# Mutating a nanobody against an aldolase

The starting design is a 117-residue nanobody (VHH) modelled against 2,4-dihydroxyhept-2-ene-1,7-dioic acid aldolase from Alphaproteobacteria, or possibly one domain of it.

Target: METRLKSSATIPTTEAQRYMVQLCKHFGHKVPATFEGQEGRITFEMGEAAMRASPETLMIISQAADPEGLGRLEQVMASHLKRFAFREPDLAVDWRRGA

Starting design: QVQLQESGGGLVEAGGSLRLSCLGSGLTGSLEVMGWFRQAPGKEREFVASIYLDTGEINYADSVKGRFTISRDNAKNTVYLQMSSLKPEDTAVYYCAGADRNGKRVWGQGTQVTVSS

Co-folded model of the target and the binder:
Amino acid sequence: METRLKSSATIPTTEAQRYMVQLCKHFGHKVPATFEGQEGRITFEMGEAAMRASPETLMIISQAADPEGLGRLEQVMASHLKRFAFREPDLAVDWRRGA
Amino acid sequence: QVQLQESGGGLVEAGGSLRLSCLGSGLTGSLEVMGWFRQAPGKEREFVASIYLDTGEINYADSVKGRFTISRDNAKNTVYLQMSSLKPEDTAVYYCAGADRNGKRVWGQGTQVTVSS
């Protein structure tokens, strides 16, 4: 039985929709990525990232089969979000791991 | 290592125009986006404009839309900020900034723009 590890981040920003779409479009060149309305999903080899955009926050939920894969997914999502969030240089992505 | 050097700041009357330049040197091929921020005395640094070097996507702060234009030359990693219809509220130190594909930032030392009323 495969157990999936989860990690989440809630990022305060008024640009959540734009960042979500940018992330999905960027990664969609290499891996399955979809977005519709206020939700997005990117499926990597090491795991899956789900996103939910509201007017005040971007929520990202990352899932992977093991801690190393989850860590890589966290880093990939955070680094690319910071790249797209050029106008918000102090934006921080704080991951909270859970079972 | 990337270094950014601003030029073109100065004193200008309200309603006037000024053009800032940002020259990148070093490993400038690593930058994915360049842009401008500004900081007035006693205020937090704020975003002004950006241009993504791979796509050409441009963004402006609402406070400067229609008055400022960001552009780049064909010789890559040099960006300009054309400022028009300047107001005393535009008085600030203007910083050039860049970021690589991982979002790591580099900042210039800043150039003073003073708009007299």

Every structure and outcome here is computed from models of the complex, and none is measured. Residues are numbered sequentially along each chain, not by an antibody scheme.

The nanobody sits where a target helix, ending in K82, R83 and F84, runs into a loop containing A85, F86, R87 and P89. Binder residues V33, F37, F47, S50, A97, A99 and R105 surround target F86. Binder F37 and F47 also meet R87, while F37, R105 and W107 meet P89. Binder E32 forms a salt bridge with R83. Binder Y52 hydrogen-bonds to the target backbone at R83 and F84, and R105 does so at K82, A85 and F86.

Each design is made from, and compared with, the best design so far.

## R101Y

Q: What does R101Y do in CDR3?

A: It is predicted to diminish binding and is dropped. Binder R101 only grazes target S79 and R83, and tyrosine makes no consistent contact. So small a change in contacts does not explain the loss.

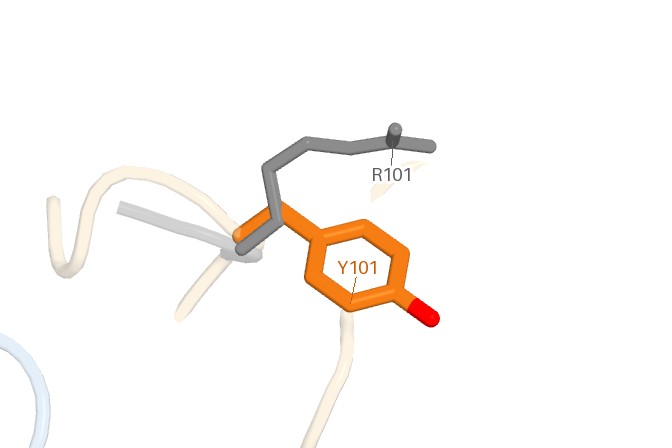
R101Y with the old binder overlaid on the new pose, old side chain gray and new orange; target residues, blue in these close-ups, are too distant to appear. Throughout, dashed lines are the polar contacts of just the one model drawn; a bond that most other predictions lack is treated as absent in the text.

## V33W

Q: How does V33W fare in CDR1?

A: It is a large predicted loss and is discarded. Binder V33 rests against target F86, whereas the tryptophan design cannot be placed reliably. The bulky indole probably takes up space that F86 needs.

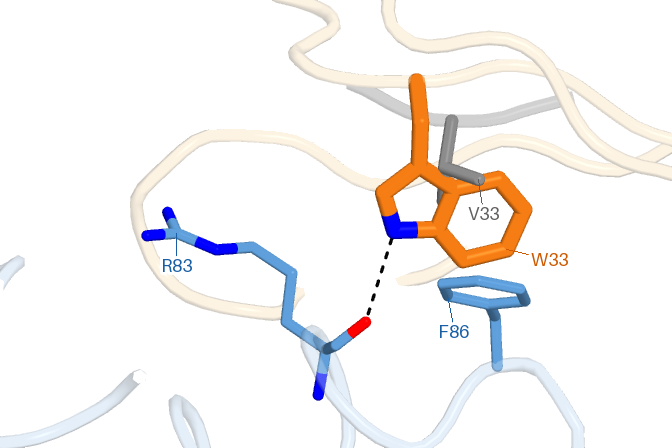
V33W with target R83 and F86.

## R105S

Q: What follows from R105S in CDR3?

A: The design is a far poorer predicted binder, so arginine stays. Binder R105 lies along target F86 and P89 and hydrogen-bonds to the nearby backbone. With serine, no dependable pose emerges, plausibly because it is too short to cover the loop.

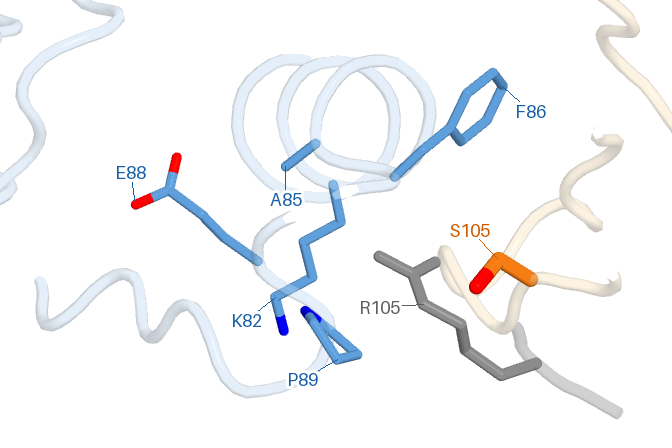
R105S with target K82, A85, F86, E88 and P89.

## D100L

Q: What is the effect of D100L in CDR3?

A: Predicted binding is about the same, and the mutation is not adopted. Aspartate and leucine both merely brush target R83, suggesting that this side chain contributes little directly.

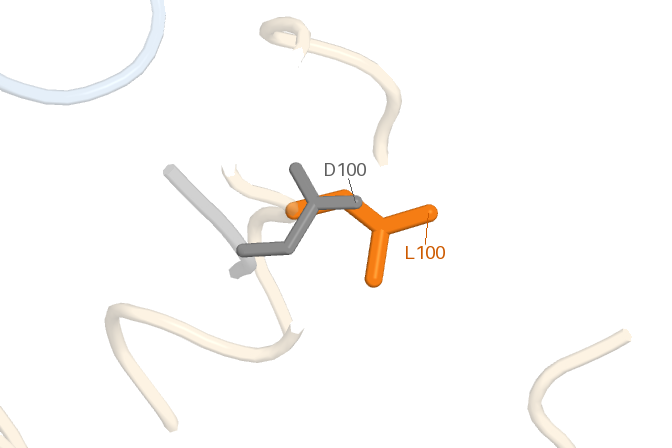
D100L, with no target residue near enough to draw.

## A99T

Q: How does A99T affect the design?

A: It is predicted to bind much more weakly and is dropped. Binder A99, in CDR3, touches target F86, but threonine meets R83 instead and the pose shifts. Binder Y52 gains contact with Q22 and F84 but loses its hydrogen bond to the R83 backbone. Binder R105 loses its bond to A85, and F37 leaves P89. A polar hydroxyl may be unwelcome beside the F86 ring.

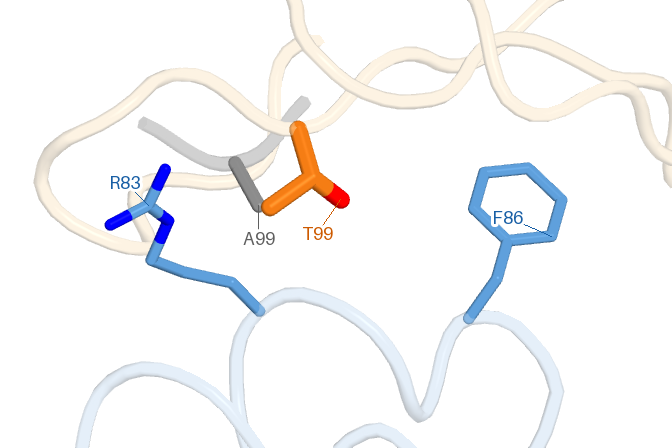
A99T with target R83 and F86.

## A99E

Q: What about A99E at the same position?

A: This is a large predicted loss, and alanine stays. The contact of binder A99 with target F86 gives way to an uncertain pose. Although R83 is nearby, burying a carboxylate beside an aromatic ring is probably too costly.

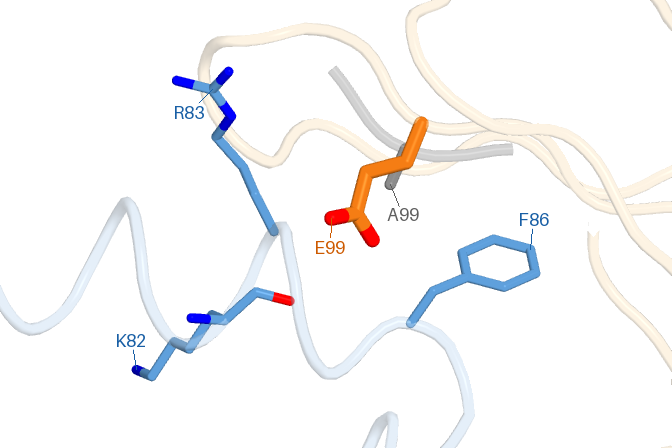
A99E with target K82, R83 and F86.

## S50E

Q: What happens with S50E in CDR2?

A: It is predicted to diminish binding sharply and is set aside. Binder S50 sits against target F86, and glutamate leaves the complex without a reliable pose. Its length, its charge or both may be incompatible with this pocket.

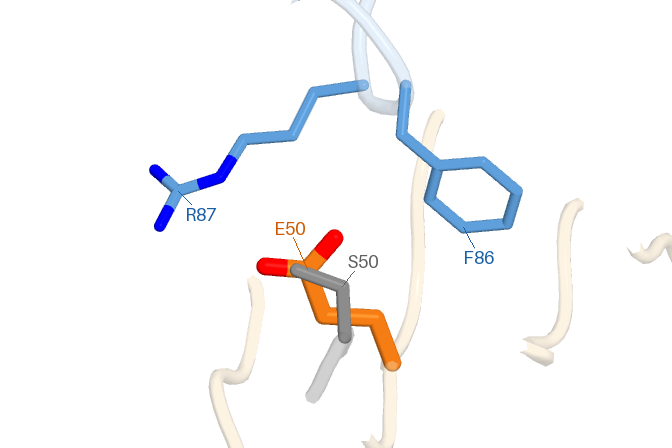
S50E with target F86 and R87.

## G98P

Q: How does G98P play out in CDR3?

A: The design is a much poorer predicted binder and is discarded. Binder G98 has only marginal contact with target F86, yet with proline the binder cannot be docked convincingly. Proline restricts the backbone and removes an amide hydrogen, which may displace the neighbouring pocket residues.

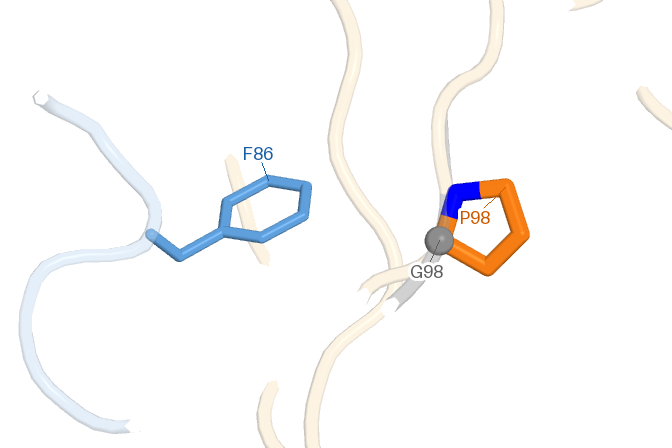
G98P overlaid on the earlier design's pose, with target F86.

## A99V

Q: What does A99V do in CDR3?

A: It is predicted to boost binding and becomes the best design so far. Valine keeps alanine's contact with target F86 and also reaches R83. Binder Y52 now lies against R83 too, although R105 loses its hydrogen bond to A85. Valine is nearly threonine's shape, so their opposite outcomes suggest that the position needs nonpolar bulk.

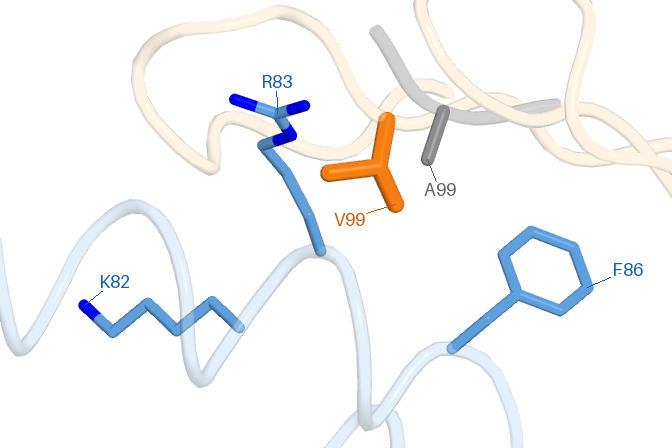
A99V with target K82, R83 and F86.

## E32A

Q: With valine in place, what does E32A do in CDR1?

A: The design is predicted to bind more tightly, and E32A is carried forward alongside A99V. Alanine gives up the salt bridge to target R83 but still rests against that residue. The contacts do not explain the gain, though a salt bridge may fail to repay the cost of stripping water from its charges.

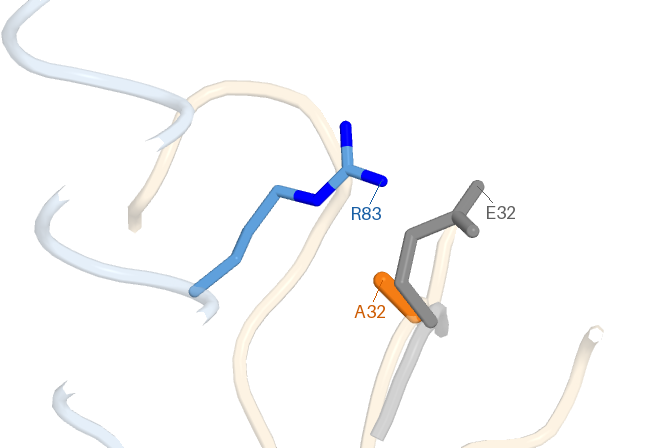
E32A with target R83.

## G103L

Q: How does G103L fare in CDR3?

A: It brings a large predicted loss and is dropped. Binder G103 skims target S79 and K82, while the leucine design has no trustworthy pose. A side chain here may crowd the helix or disrupt a turn that depends on glycine.

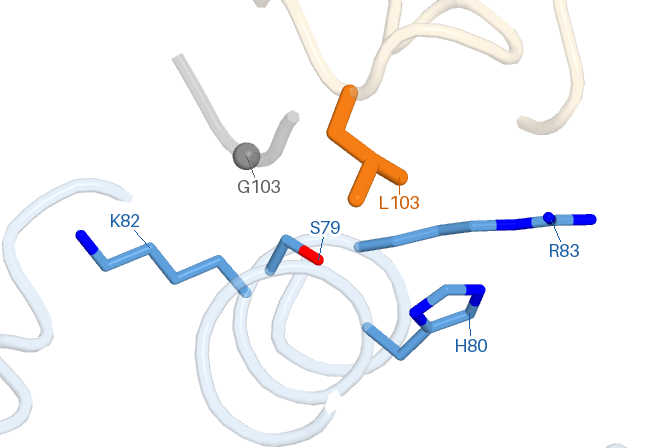
G103L with target S79, H80, K82 and R83.

## D54E+N102G

Q: What comes of D54E+N102G, spanning CDR2 and CDR3?

A: Predicted binding is essentially unchanged, and neither mutation is kept. Binder position 54 loses its faint contact with target R83. Position 102 goes from grazing Q75 and S79 to hydrogen-bonding with Q75 through its own backbone. The separate effects could be small or could cancel.

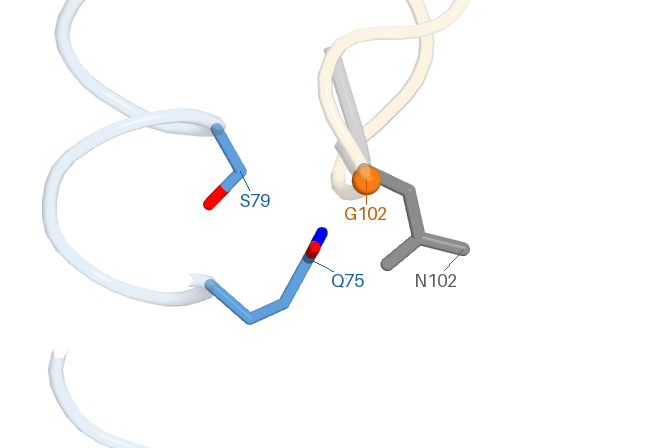
N102G with target Q75 and S79.

## R105M

Q: What does R105M do in CDR3?

A: The design is a poorer predicted binder, so arginine remains. Methionine preserves the contacts with target F86 and P89 but cannot make arginine's hydrogen bond to the F86 backbone. Binder F37 also loses touch with R87. Either change could contribute, but the contacts do not settle the cause.

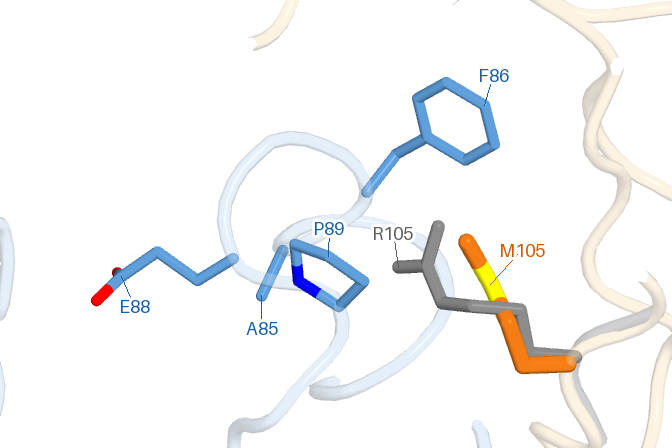
R105M with target A85, F86, E88 and P89.

## D100L+R101F

Q: How does D100L+R101F affect the design?

A: The pair is a predicted gain and joins E32A+A99V in the best design so far. In CDR3, binder L100 only brushes target R83, as aspartate does, while F101 settles against R83 where arginine only grazes it and S79.

An aromatic ring can pair well with arginine, and the mutation also removes a positive charge near R83. D100L alone is neutral in the starting design, but R101F is never tested alone, so the credit belongs to the pair. The earlier loss with the similar tyrosine remains unexplained.

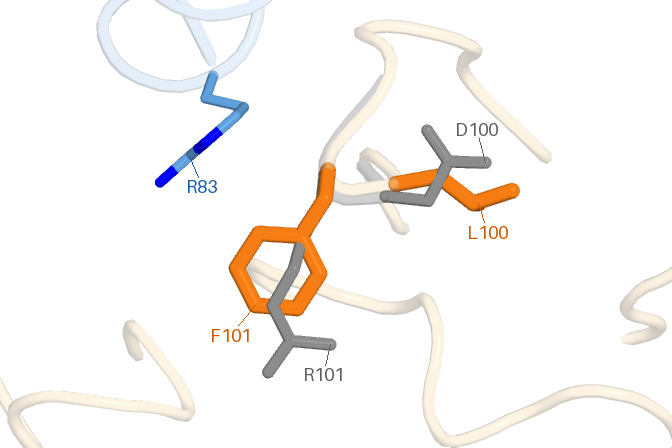
D100L+R101F with target R83.

## R105L

Q: What is the effect of R105L in CDR3?

A: Predicted binding holds about level, and arginine is retained. Leucine keeps the contact with target P89 but loses both the contact and the hydrogen bond with F86. Binder Y52 also loses its bond to the F84 backbone. Arginine's hydrogen bond thus seems dispensable here. The contacts do not show why leucine is tolerated when methionine is not, and the two are tested in different backgrounds.

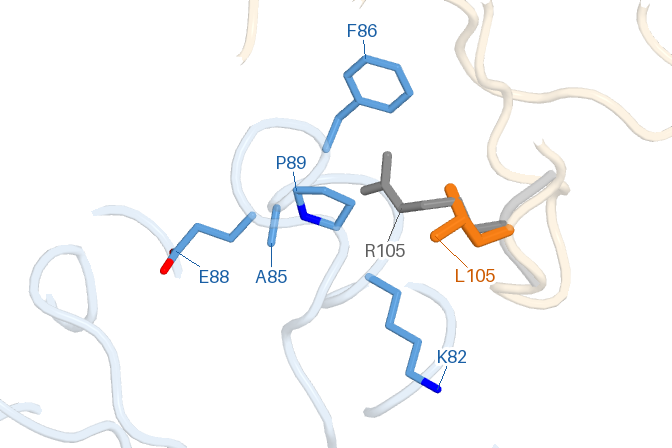
R105L with target K82, A85, F86, E88 and P89.

## G103Q+R105L

Q: What happens with G103Q+R105L in CDR3?

A: The design is predicted to bind far more weakly and is discarded. Binder Q103 presses against target S79, which glycine only skims along with K82. Binder L105 again holds P89 but not F86, and Y52 gains contact with F84. Since R105L alone is neutral, the loss points to G103Q, at least in this combination. As with G103L, there may be too little room or backbone freedom for a large side chain.

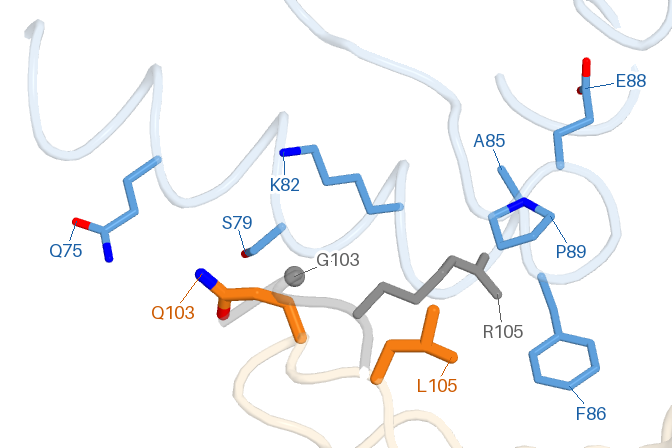
G103Q+R105L with target Q75, S79, K82, A85, F86, E88 and P89.

## G35L+G98F

Q: How does G35L+G98F fare, spanning CDR1 and CDR3?

A: It is predicted to diminish binding greatly and is dropped. Both binder glycines lie at the fringe of target F86, and replacing them leaves no credible pose. The added bulk probably crowds the pocket, though neither mutation can be singled out.

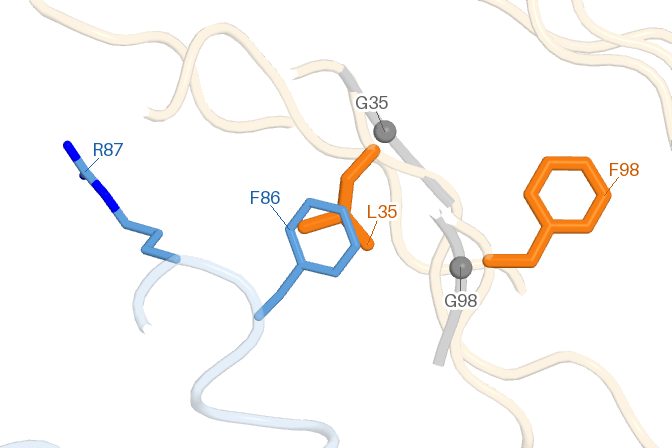
G35L+G98F overlaid on the earlier design's pose, with target F86 and R87.

## F101L

Q: What does F101L do in CDR3?

A: It makes little predicted difference, and phenylalanine stays. Binder F101 lies against target R83, whereas leucine only grazes S79 and R83. The ring's closer contact appears unnecessary.

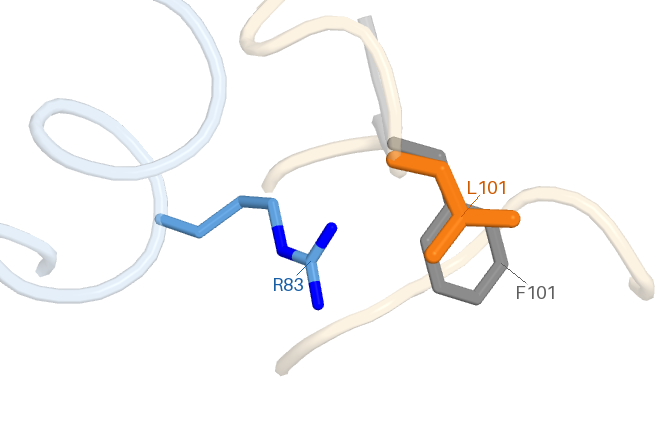
F101L with target R83.

## F101E

Q: And F101E at the same position?

A: Predicted binding is again about the same, so it is not adopted. Glutamate trades the ring's contact with target R83 for light touches on S79 and R83, without forming a salt bridge. In this background, the position seems to accept quite different chemistries.

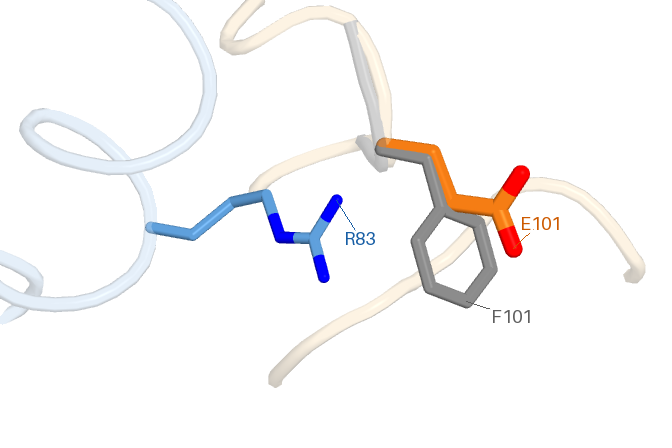
F101E with target R83.

## The final design

The best design overall is E32A+A99V+D100L+R101F. It is a far better predicted binder than the starting design, and its interface is modelled with confidence.

Final design: QVQLQESGGGLVEAGGSLRLSCLGSGLTGSLAVMGWFRQAPGKEREFVASIYLDTGEINYADSVKGRFTISRDNAKNTVYLQMSSLKPEDTAVYYCAGVLFNGKRVWGQGTQVTVSS

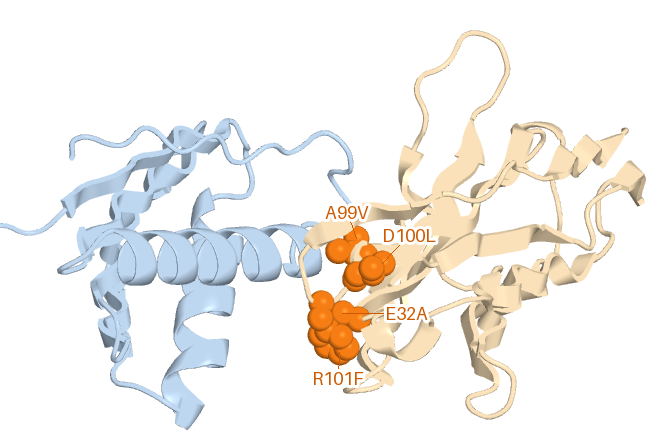
The whole final complex, target pale blue and binder pale orange, with side chains that differ from the start as orange spheres.

## What this target wants from a binder

The predictions favor a snug, largely nonpolar pocket for target F86, lined by binder V33, F37, F47, S50, A97, V99 and R105. Valine is the best residue tried at 99, reaching both F86 and R83. The untested framework aromatics F37, F47 and W107 cover the loop from F86 to P89. Binder Y52 hydrogen-bonds to the end of the helix, and the backbone of N102 bonds to Q75.

Around target R83, the models prefer alanine to a salt-bridging glutamate at binder position 32. They also favor L100 with F101, although leucine or glutamate serves about as well at 101. Position 105 suits arginine or leucine, both of which cover P89, while methionine fares worse and serine far worse.

The predictions argue against tryptophan at 33, glutamate at 50, and polar or charged residues at 99. They favor keeping the glycines at 35, 98 and 103, where every design with a replacement is a large predicted loss despite how lightly those glycines touch the target.